The target is a DUF2283 domain-containing protein from Ignisphaera, possibly just one domain of it.

Target sequence: MSGVKLMDEGNEEYVVDLKSLGNAKIIYNSVTDTLHIIIDEGEADKAMLLENNIVVRIRNGRVIEIGIPDITKIIQE

Starting nanobody, numbered sequentially like the target: QVQLVESGGGLVQAGGSLRLSCAASGRTLNAEYMGWFRQAPGKEREFVAVVRLVIDRTDYAHSVKGRFTISRDNAKNTVYLQMNSLKPEDTAVYYCAVSAISIRGELEEYWGQGTQVTVSS

Backbone model:
Amino acid sequence: MSGVKLMDEGNEEYVVDLKSLGNAKIIYNSVTDTLHIIIDEGEADKAMLLENNIVVRIRNGRVIEIGIPDITKIIQE
Amino acid sequence: QVQLVESGGGLVQAGGSLRLSCAASGRTLNAEYMGWFRQAPGKEREFVAVVRLVIDRTDYAHSVKGRFTISRDNAKNTVYLQMNSLKPEDTAVYYCAVSAISIRGELEEYWGQGTQVTVSS
Repeated sequence: MSGVKLMDEGNEEYVVDLKSLGNAKIIYNSVTDTLHIIIDEGEADKAMLLENNIVVRIRNGRVIEIGIPDITKIIQE
Repeated sequence: QVQLVESGGGLVQAGGSLRLSCAASGRTLNAEYMGWFRQAPGKEREFVAVVRLVIDRTDYAHSVKGRFTISRDNAKNTVYLQMNSLKPEDTAVYYCAVSAISIRGELEEYWGQGTQVTVSS
């Protein structure tokens, strides 16, 4: 299996394709200190907030974007 | 596409209050934040306040913290900036902004036309 599964509150499963992460576009937004990992194009039909404040955007059951907020605080010691 | 309409600006005496509104039309599910920036004559546009939409966290410029409060009404796609204890240095055009990842995977910023806030001493 090349993906990682996520579960929302309704127990729906979503797939992150780990191979597509190697080709993802990376965007940094300095206003929110957020690293955006763009896995695929399209308009999200769902957003999930994980416990560590990572935001996952989903289209048609597949993850298309991952946002990691406060990235400079995470990579600083 | 996101369209933004600001309202609520005006003239107020120092120490007074104003409440700005920014109504967004269009899809905001891809939006990362909604917020406010301001620009005084002869100065660069500066950050004032944002609410991060999915995370539901607020952040403020140091110069306004404790005096300004950003909030939102998800049902109306509207954010508000409550400005209390206004000072003459708060005089500026206030711009609403939305940041989103486009359907082509690009970071895009959408801006309103601005609303003037003038604080007289």

All structures here are computed, so every effect on binding is a prediction rather than a measurement.

## Trial 1

Would Leu29→Phe and Glu32→Asp in CDR1, with Ile103→Leu and Gly105→Ala in CDR3, loosen the nanobody's hold? Glu32 hydrogen-bonds to the target's Asn29, Thr32, Thr34 and His36, while the backbones of Leu29, Ile103 and Gly105 bond to target Arg57, Gly42 and Lys25, respectively.

Yes, the predicted hold weakens greatly, and no reliable pose emerges. The shorter Asp may fall short of its partners. The starting design remains the template, the best design so far.

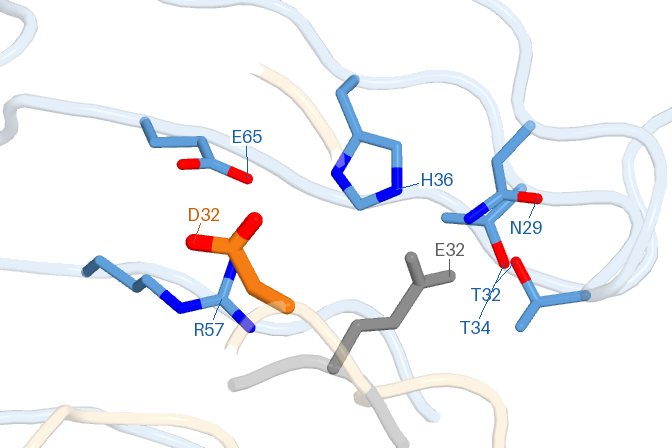
Glu32→Asp near target Asn29, Thr32 and His36, with old side chains gray, new ones orange and target residues blue. Only one of the repeated predictions is pictured each time, with dashes for its possible hydrogen bonds; the text follows the consensus of the predictions, so the two can differ.

## Trial 2

Suppose we swap in Asn30→Ser, Arg52→Ser, Val54→Ile and Arg104→Ser: is that an upgrade? Asn30 bonds to target Ala44's backbone, and Arg104 only grazes the target. In CDR2, Arg52 contacts target Thr32 and Asp70, and Val54 rests against target Ala47 and Val55.

No, a predicted downgrade, with the pose uncertain. Losing the salt bridge to Asp70 may contribute.

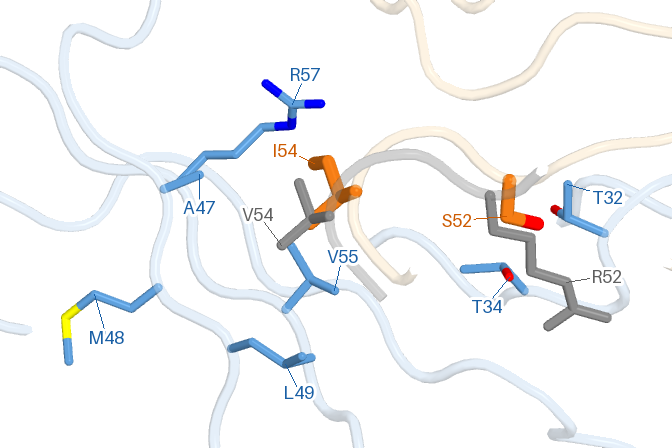
Val54→Ile and Arg52→Ser near target Thr32, Ala47 and Val55.

## Trial 3

True or false: Val54→Lys, Ser99→Ile, Ile101→Val and Ser102→Gly would outperform the template? Val54 meets target Ala47 and Val55. In CDR3, Ser99 hydrogen-bonds to target Asn29, Ile101 lies against target His36 and Ile38, and Ser102 brushes target Gly42.

False; predicted binding is far worse, without a dependable pose. Lys would bring charge to a nonpolar patch, and Ile lacks Ser's hydroxyl.

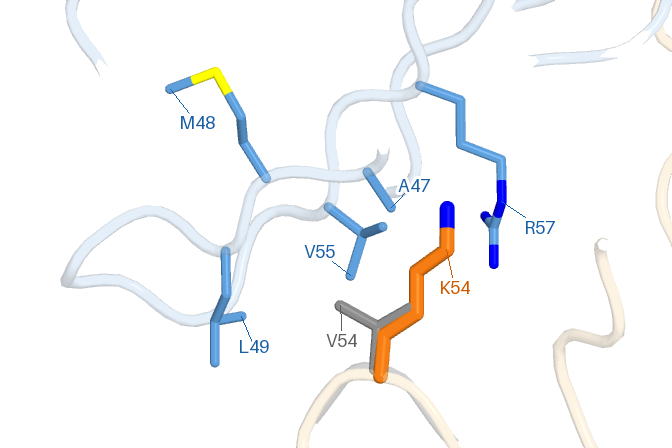
Val54→Lys near target Ala47 and Val55, overlaid on the template's pose.

## Trial 4

Do Ile55→Leu, Arg57→Asn, Ile103→Leu and Gly105→Ser help or hurt? In CDR2, Ile55 touches target Val55 and Pro69, and Arg57 pairs with target Asp70. Ile103 and Gly105 bond to target Gly42 and Lys25.

They hurt predicted binding badly, leaving no clear pose. Neutral Asn cannot keep the salt bridge, one possible cause.

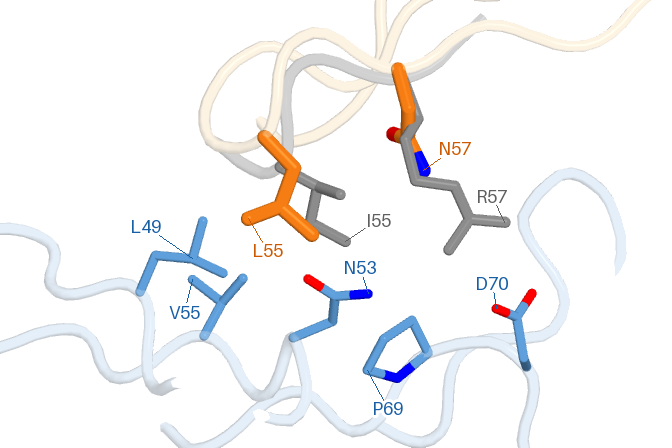
Ile55→Leu and Arg57→Asn near target Pro69 and Asp70, overlaid on the template's pose.

## Trial 5

Do Arg27→Gly, Arg57→Leu, Ser99→Trp and Glu106→Val hurt binding? Arg27, Arg57 and Glu106 form salt bridges with target Glu43, Asp70 and Lys25, respectively, and Ser99 bonds to target Asn29.

Yes, predicted binding drops and the pose is unresolved. Stripping those charges while adding a bulky ring probably costs polar pairing.

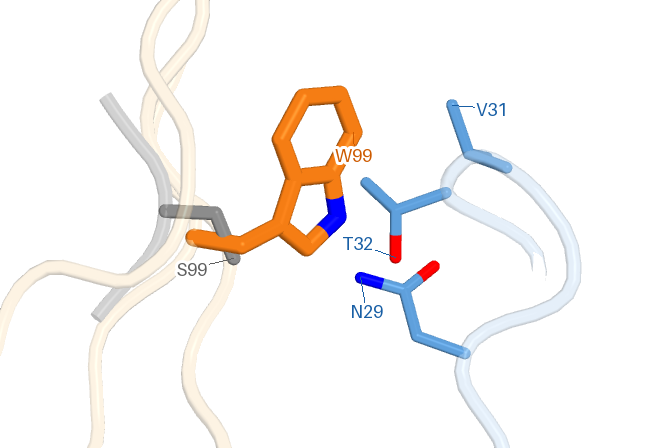
Ser99→Trp near target Asn29, Val31 and Thr32.

## Trial 6

Would Ile55→Val, Ser99→His, Ser102→Arg and Glu106→Arg compromise the hold? The old residues meet target Val55 and Pro69, Asn29, Gly42 (lightly) and Lys25, in that order.

Yes, it is expected to weaken, with no trustworthy pose. Arg106 may repel the lysine that Glu attracted.

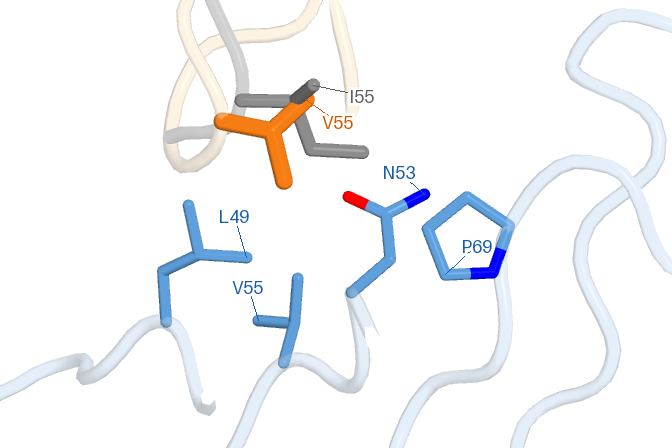
Ile55→Val near target Val55 and Pro69.

## Trial 7

Suppose we try Glu32→Asp, Ile101→Glu, Ser102→Lys and Glu106→Ile: would binding improve? Glu32 bonds around target His36, Ile101 covers target His36 and Ile38, Ser102 skims target Gly42, and Glu106 pairs with target Lys25.

No, a large predicted downgrade, and the placement is unclear. Burying a carboxylate against Ile38 could be costly.

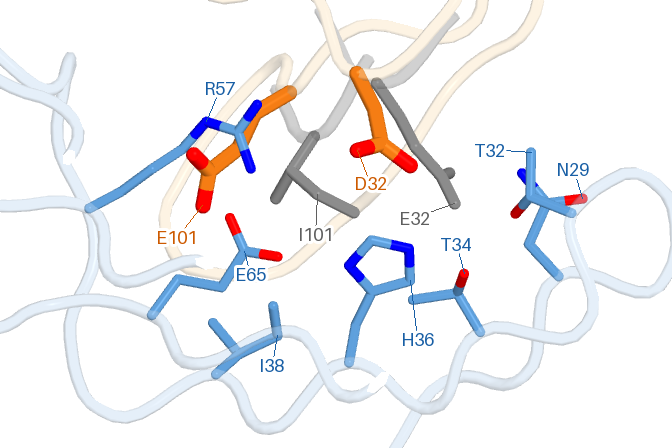
Glu32→Asp and Ile101→Glu near target His36 and Ile38, overlaid on the template's pose.

## Trial 8

True or false: Glu32→Arg with Arg52→His would beat the template? Glu32 bonds to target Asn29, Thr32, Thr34 and His36, and Arg52 to target Thr32 and Asp70.

False; they roughly tie in prediction, so the template stays. Arg32 lies against target His36 and Arg57 and forms a salt bridge with target Glu65. His52 merely touches Thr32. The new bridge may be offset by lost bonds and the like charge of target Arg57.

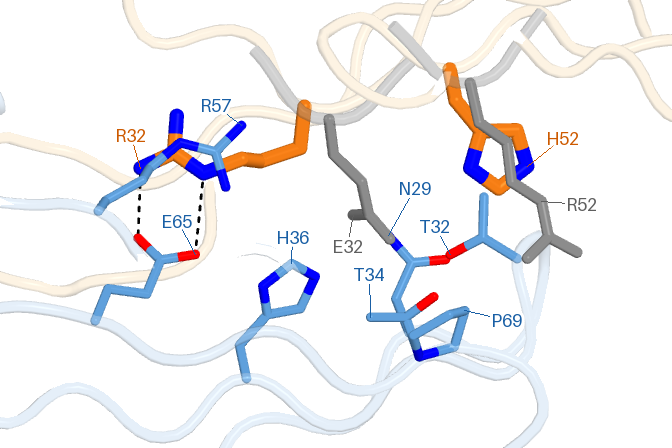
Glu32→Arg and Arg52→His near target Thr32, His36 and Glu65.

## Trial 9

Does Glu32→Arg with Ile103→Thr help or hurt? Glu32 holds its hydrogen-bond network, while Ile103 bonds to target Gly42's backbone and nestles against Gly42 and Glu43.

It hurts predicted binding severely, with no credible pose. Arg52 is retained this time, and two arginines may suit this surface poorly, though the Thr edit could also matter.

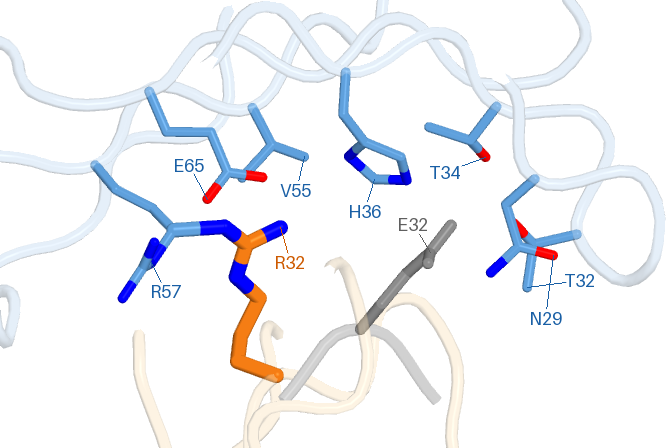
Glu32→Arg near target His36, Arg57 and Glu65.

## Trial 10

Do Glu32→Arg, Arg52→His, Ile55→Ser and Ile103→Thr together hurt binding? Glu32 and Arg52 both bond to target Thr32, Ile55 meets target Val55 and Pro69, and Ile103 meets target Gly42 and Glu43.

No, they are predicted to help, and this becomes the template. Arg32 again pairs with target Glu65, Ser55 now touches target Leu49 and Asn53, and Thr103 keeps the backbone bond. The gain over trial 8 comes from Ser55, Thr103 or both, perhaps because small polar side chains suit neighbors like Asn53 and Glu43.

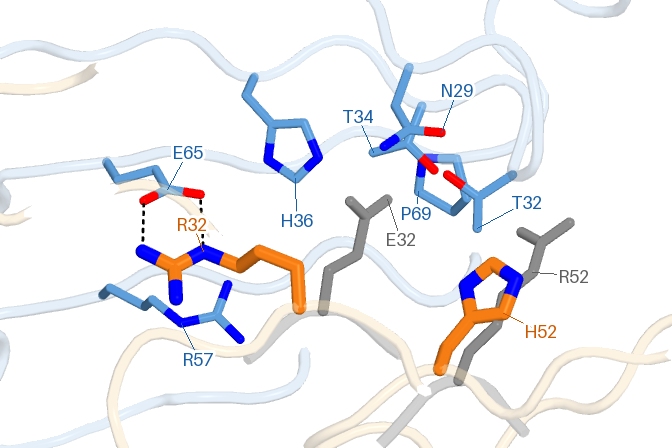
Glu32→Arg and Arg52→His near target Thr32, Arg57 and Glu65.

## Trial 11

Would Arg32→Glu, Val54→Ile, Ser55→Ile and Thr103→Ile weaken the hold? Arg32 pairs with target Glu65, Val54 touches target Ala47 and Val55, Ser55 target Leu49 and Asn53, and Thr103 target Gly42 and Glu43.

Yes, drastically in prediction, and the pose becomes doubtful. Most of the previous edits are undone, and His52 may not suit the original residues.

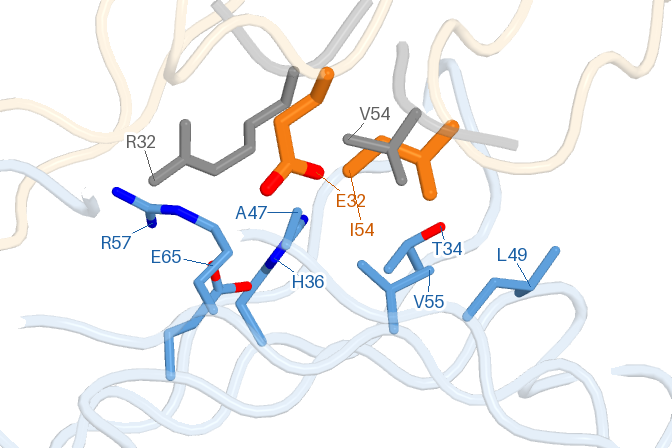
Arg32→Glu and Val54→Ile near target Val55 and Glu65.

## Trial 12

Suppose we make Leu53→Phe and Val54→Ile in CDR2: an upgrade? Leu53 grazes target Arg57, and Val54 sits on target Ala47 and Val55.

No, a steep predicted downgrade with no settled pose. Both side chains grow but stay nonpolar, and the contacts do not explain the drop.

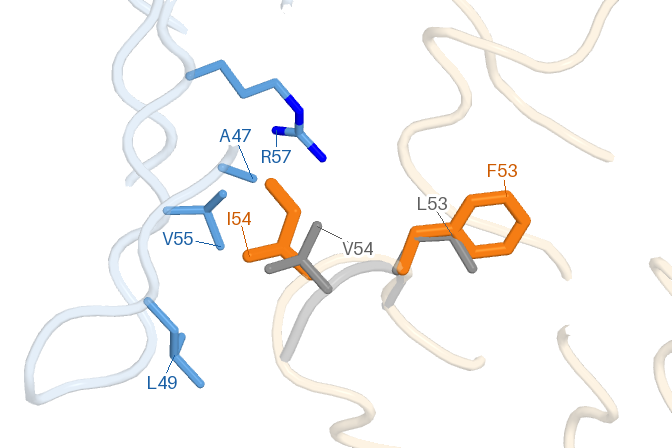
Val54→Ile and Leu53→Phe near target Val55 and Arg57, overlaid on the template's pose.

## Trial 13

True or false: Leu29→Ser, Arg32→Glu, His52→Tyr and Val54→Leu would outperform the template? The old residues contact target Glu43, Glu65, Thr32 and the Ala47–Val55 patch, respectively.

False; predicted binding falls far behind, and the pose is unreliable. Charge reversal at binder position 32 forfeits the bridge to Glu65, a plausible contributor.

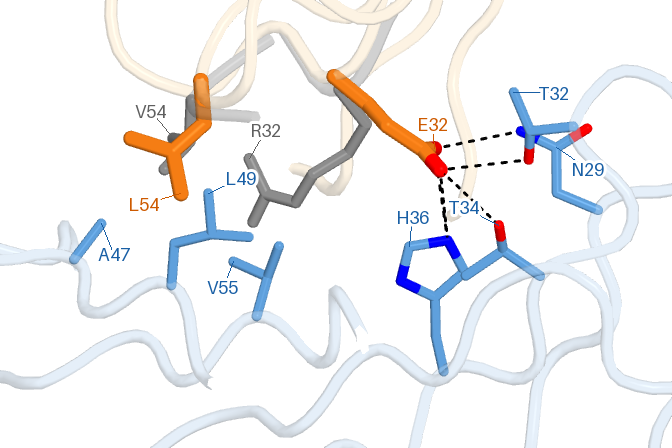
Arg32→Glu and Val54→Leu near target His36, Ala47 and Val55.

## Trial 14

Do Arg32→Leu, Leu53→Val, Val54→Ile and Gly105→Asp help or hurt? Arg32 pairs with target Glu65, Leu53 brushes target Arg57, Val54 covers target Ala47 and Val55, and Gly105's backbone bonds to target Lys25.

They hurt predicted binding greatly, with no convincing pose. Leu cannot form a salt bridge, and CDR3 may need glycine's backbone freedom.

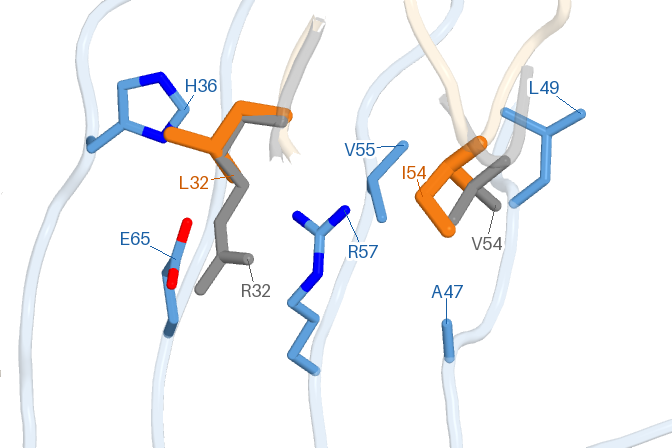
Val54→Ile and Arg32→Leu near target Val55 and Glu65, overlaid on the template's pose.

## Trial 15

Does Val54→Ile with Leu107→Ala hurt binding? Val54 rests on target Ala47 and Val55, and CDR3's Leu107 on target Ile27.

No, it helps in prediction, and both edits join the template. Each new residue keeps those partners, while the binder's Tyr33 gains hydrogen bonds to target Thr32 and His36. Smaller Ala may let the loops settle closer. Ile54 has appeared in several losing trials, so its surroundings seem to matter.

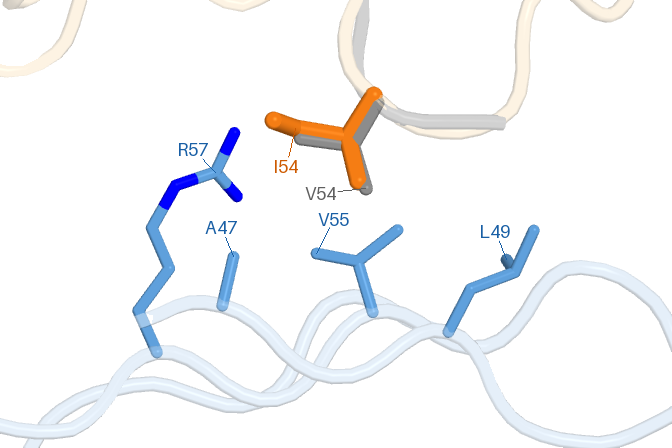
Val54→Ile near target Ala47, Leu49 and Val55.

## Trial 16

Would Arg32→Ser, Arg57→Asn, Ser99→Asp and Gly105→Trp compromise the hold? The arginines pair with target Glu65 and Asp70, while Ser99 and Gly105 bond to target Asn29 and Lys25.

Yes, the modelled hold is much weaker and the pose uncertain. Neither salt bridge can survive, and Trp may crowd the loop.

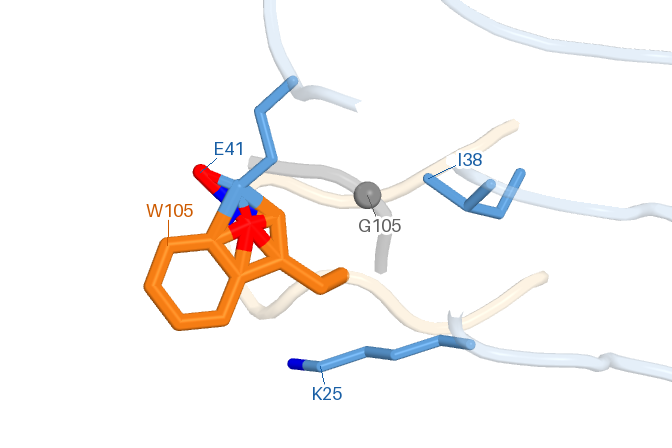
Gly105→Trp near target Lys25, Ile38 and Glu41.

## Trial 17

Suppose we introduce Arg27→Ser, Tyr33→His, Leu53→Phe and Arg57→Lys: an upgrade? Arg27 now has no lasting contact, CDR1's Tyr33 bonds to target Thr32 and His36, Leu53 skims target Arg57, and the binder's Arg57 pairs with target Asp70.

Yes, a predicted upgrade, and the new template. His33 hydrogen-bonds to target Asn29, and Lys57 keeps the salt bridge while adding contact with target Pro69. Ser27 and Phe53 make little or no contact. The gain may come from His33 and Lys57, though no edit is isolated.

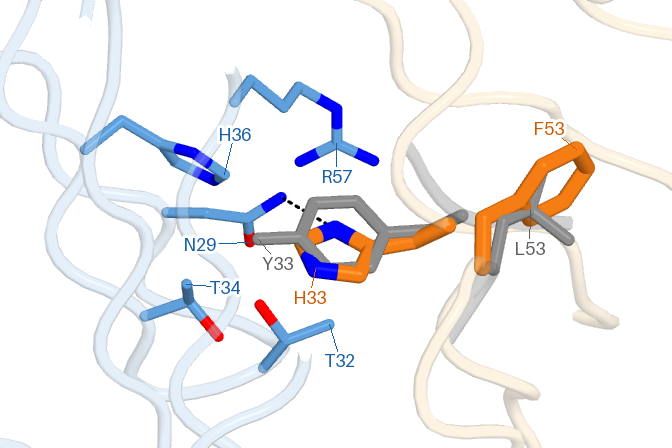
Tyr33→His and Leu53→Phe near target Asn29, Thr32 and Arg57.

## Trial 18

True or false: Ser55→Ala, Ile101→Pro, Thr103→Val and Gly105→Arg would beat the template? Ser55 touches target Leu49 and Asn53, Ile101 target His36 and Ile38, and the backbones of Thr103 and Gly105 bond to target Gly42 and Lys25.

False; it is predicted to do far worse, with no firm pose. Pro may distort CDR3, and Arg may repel Lys25.

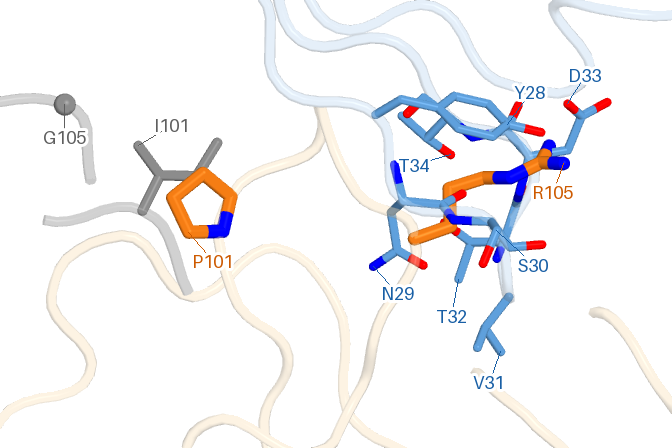
Gly105→Arg and Ile101→Pro with target Tyr28 through Thr34, overlaid on the template's pose.

## What does this target want?

The best design, from trial 17, is predicted to bind far better than the start: QVQLVESGGGLVQAGGSLRLSCAASGSTLNARHMGWFRQAPGKEREFVAVVHFISDKTDYAHSVKGRFTISRDNAKNTVYLQMNSLKPEDTAVYYCAVSAISTRGEAEEYWGQGTQVTVSS

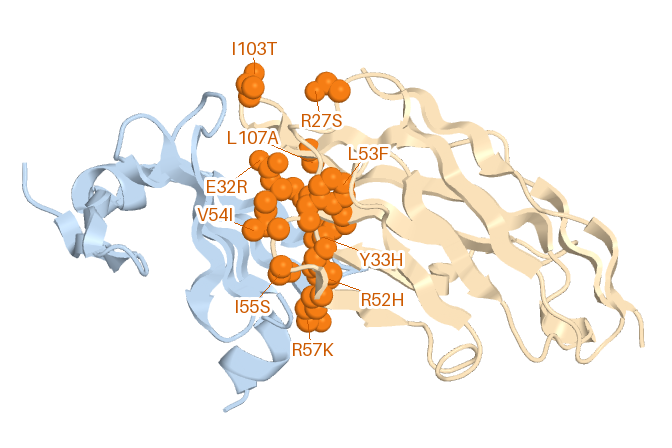
The final complex, with the target pale blue, the binder pale orange and changed side chains as orange spheres.

The predictions favor positive side chains at binder positions 32 and 57, facing the target's Glu65 and Asp70, with Arg32 accompanied by His52. They favor hydrogen-bonding His33 and Ser99 at target Asn29, and small polar Ser55 and Thr103 beside target Asn53 and Glu43.

Nonpolar contacts complete the modelled interface: Ile54 on target Ala47 and Val55, Ile101 on target His36 and Ile38, small Ala107 on target Ile27, and framework Phe37 and Phe47 on target Val31.

They argue against charges at binder positions 54 and 101, against losing either salt bridge, and against replacing Ser99 or Gly105. Because every trial combines edits, these preferences are inferences, and a residue that loses in one setting can win in another.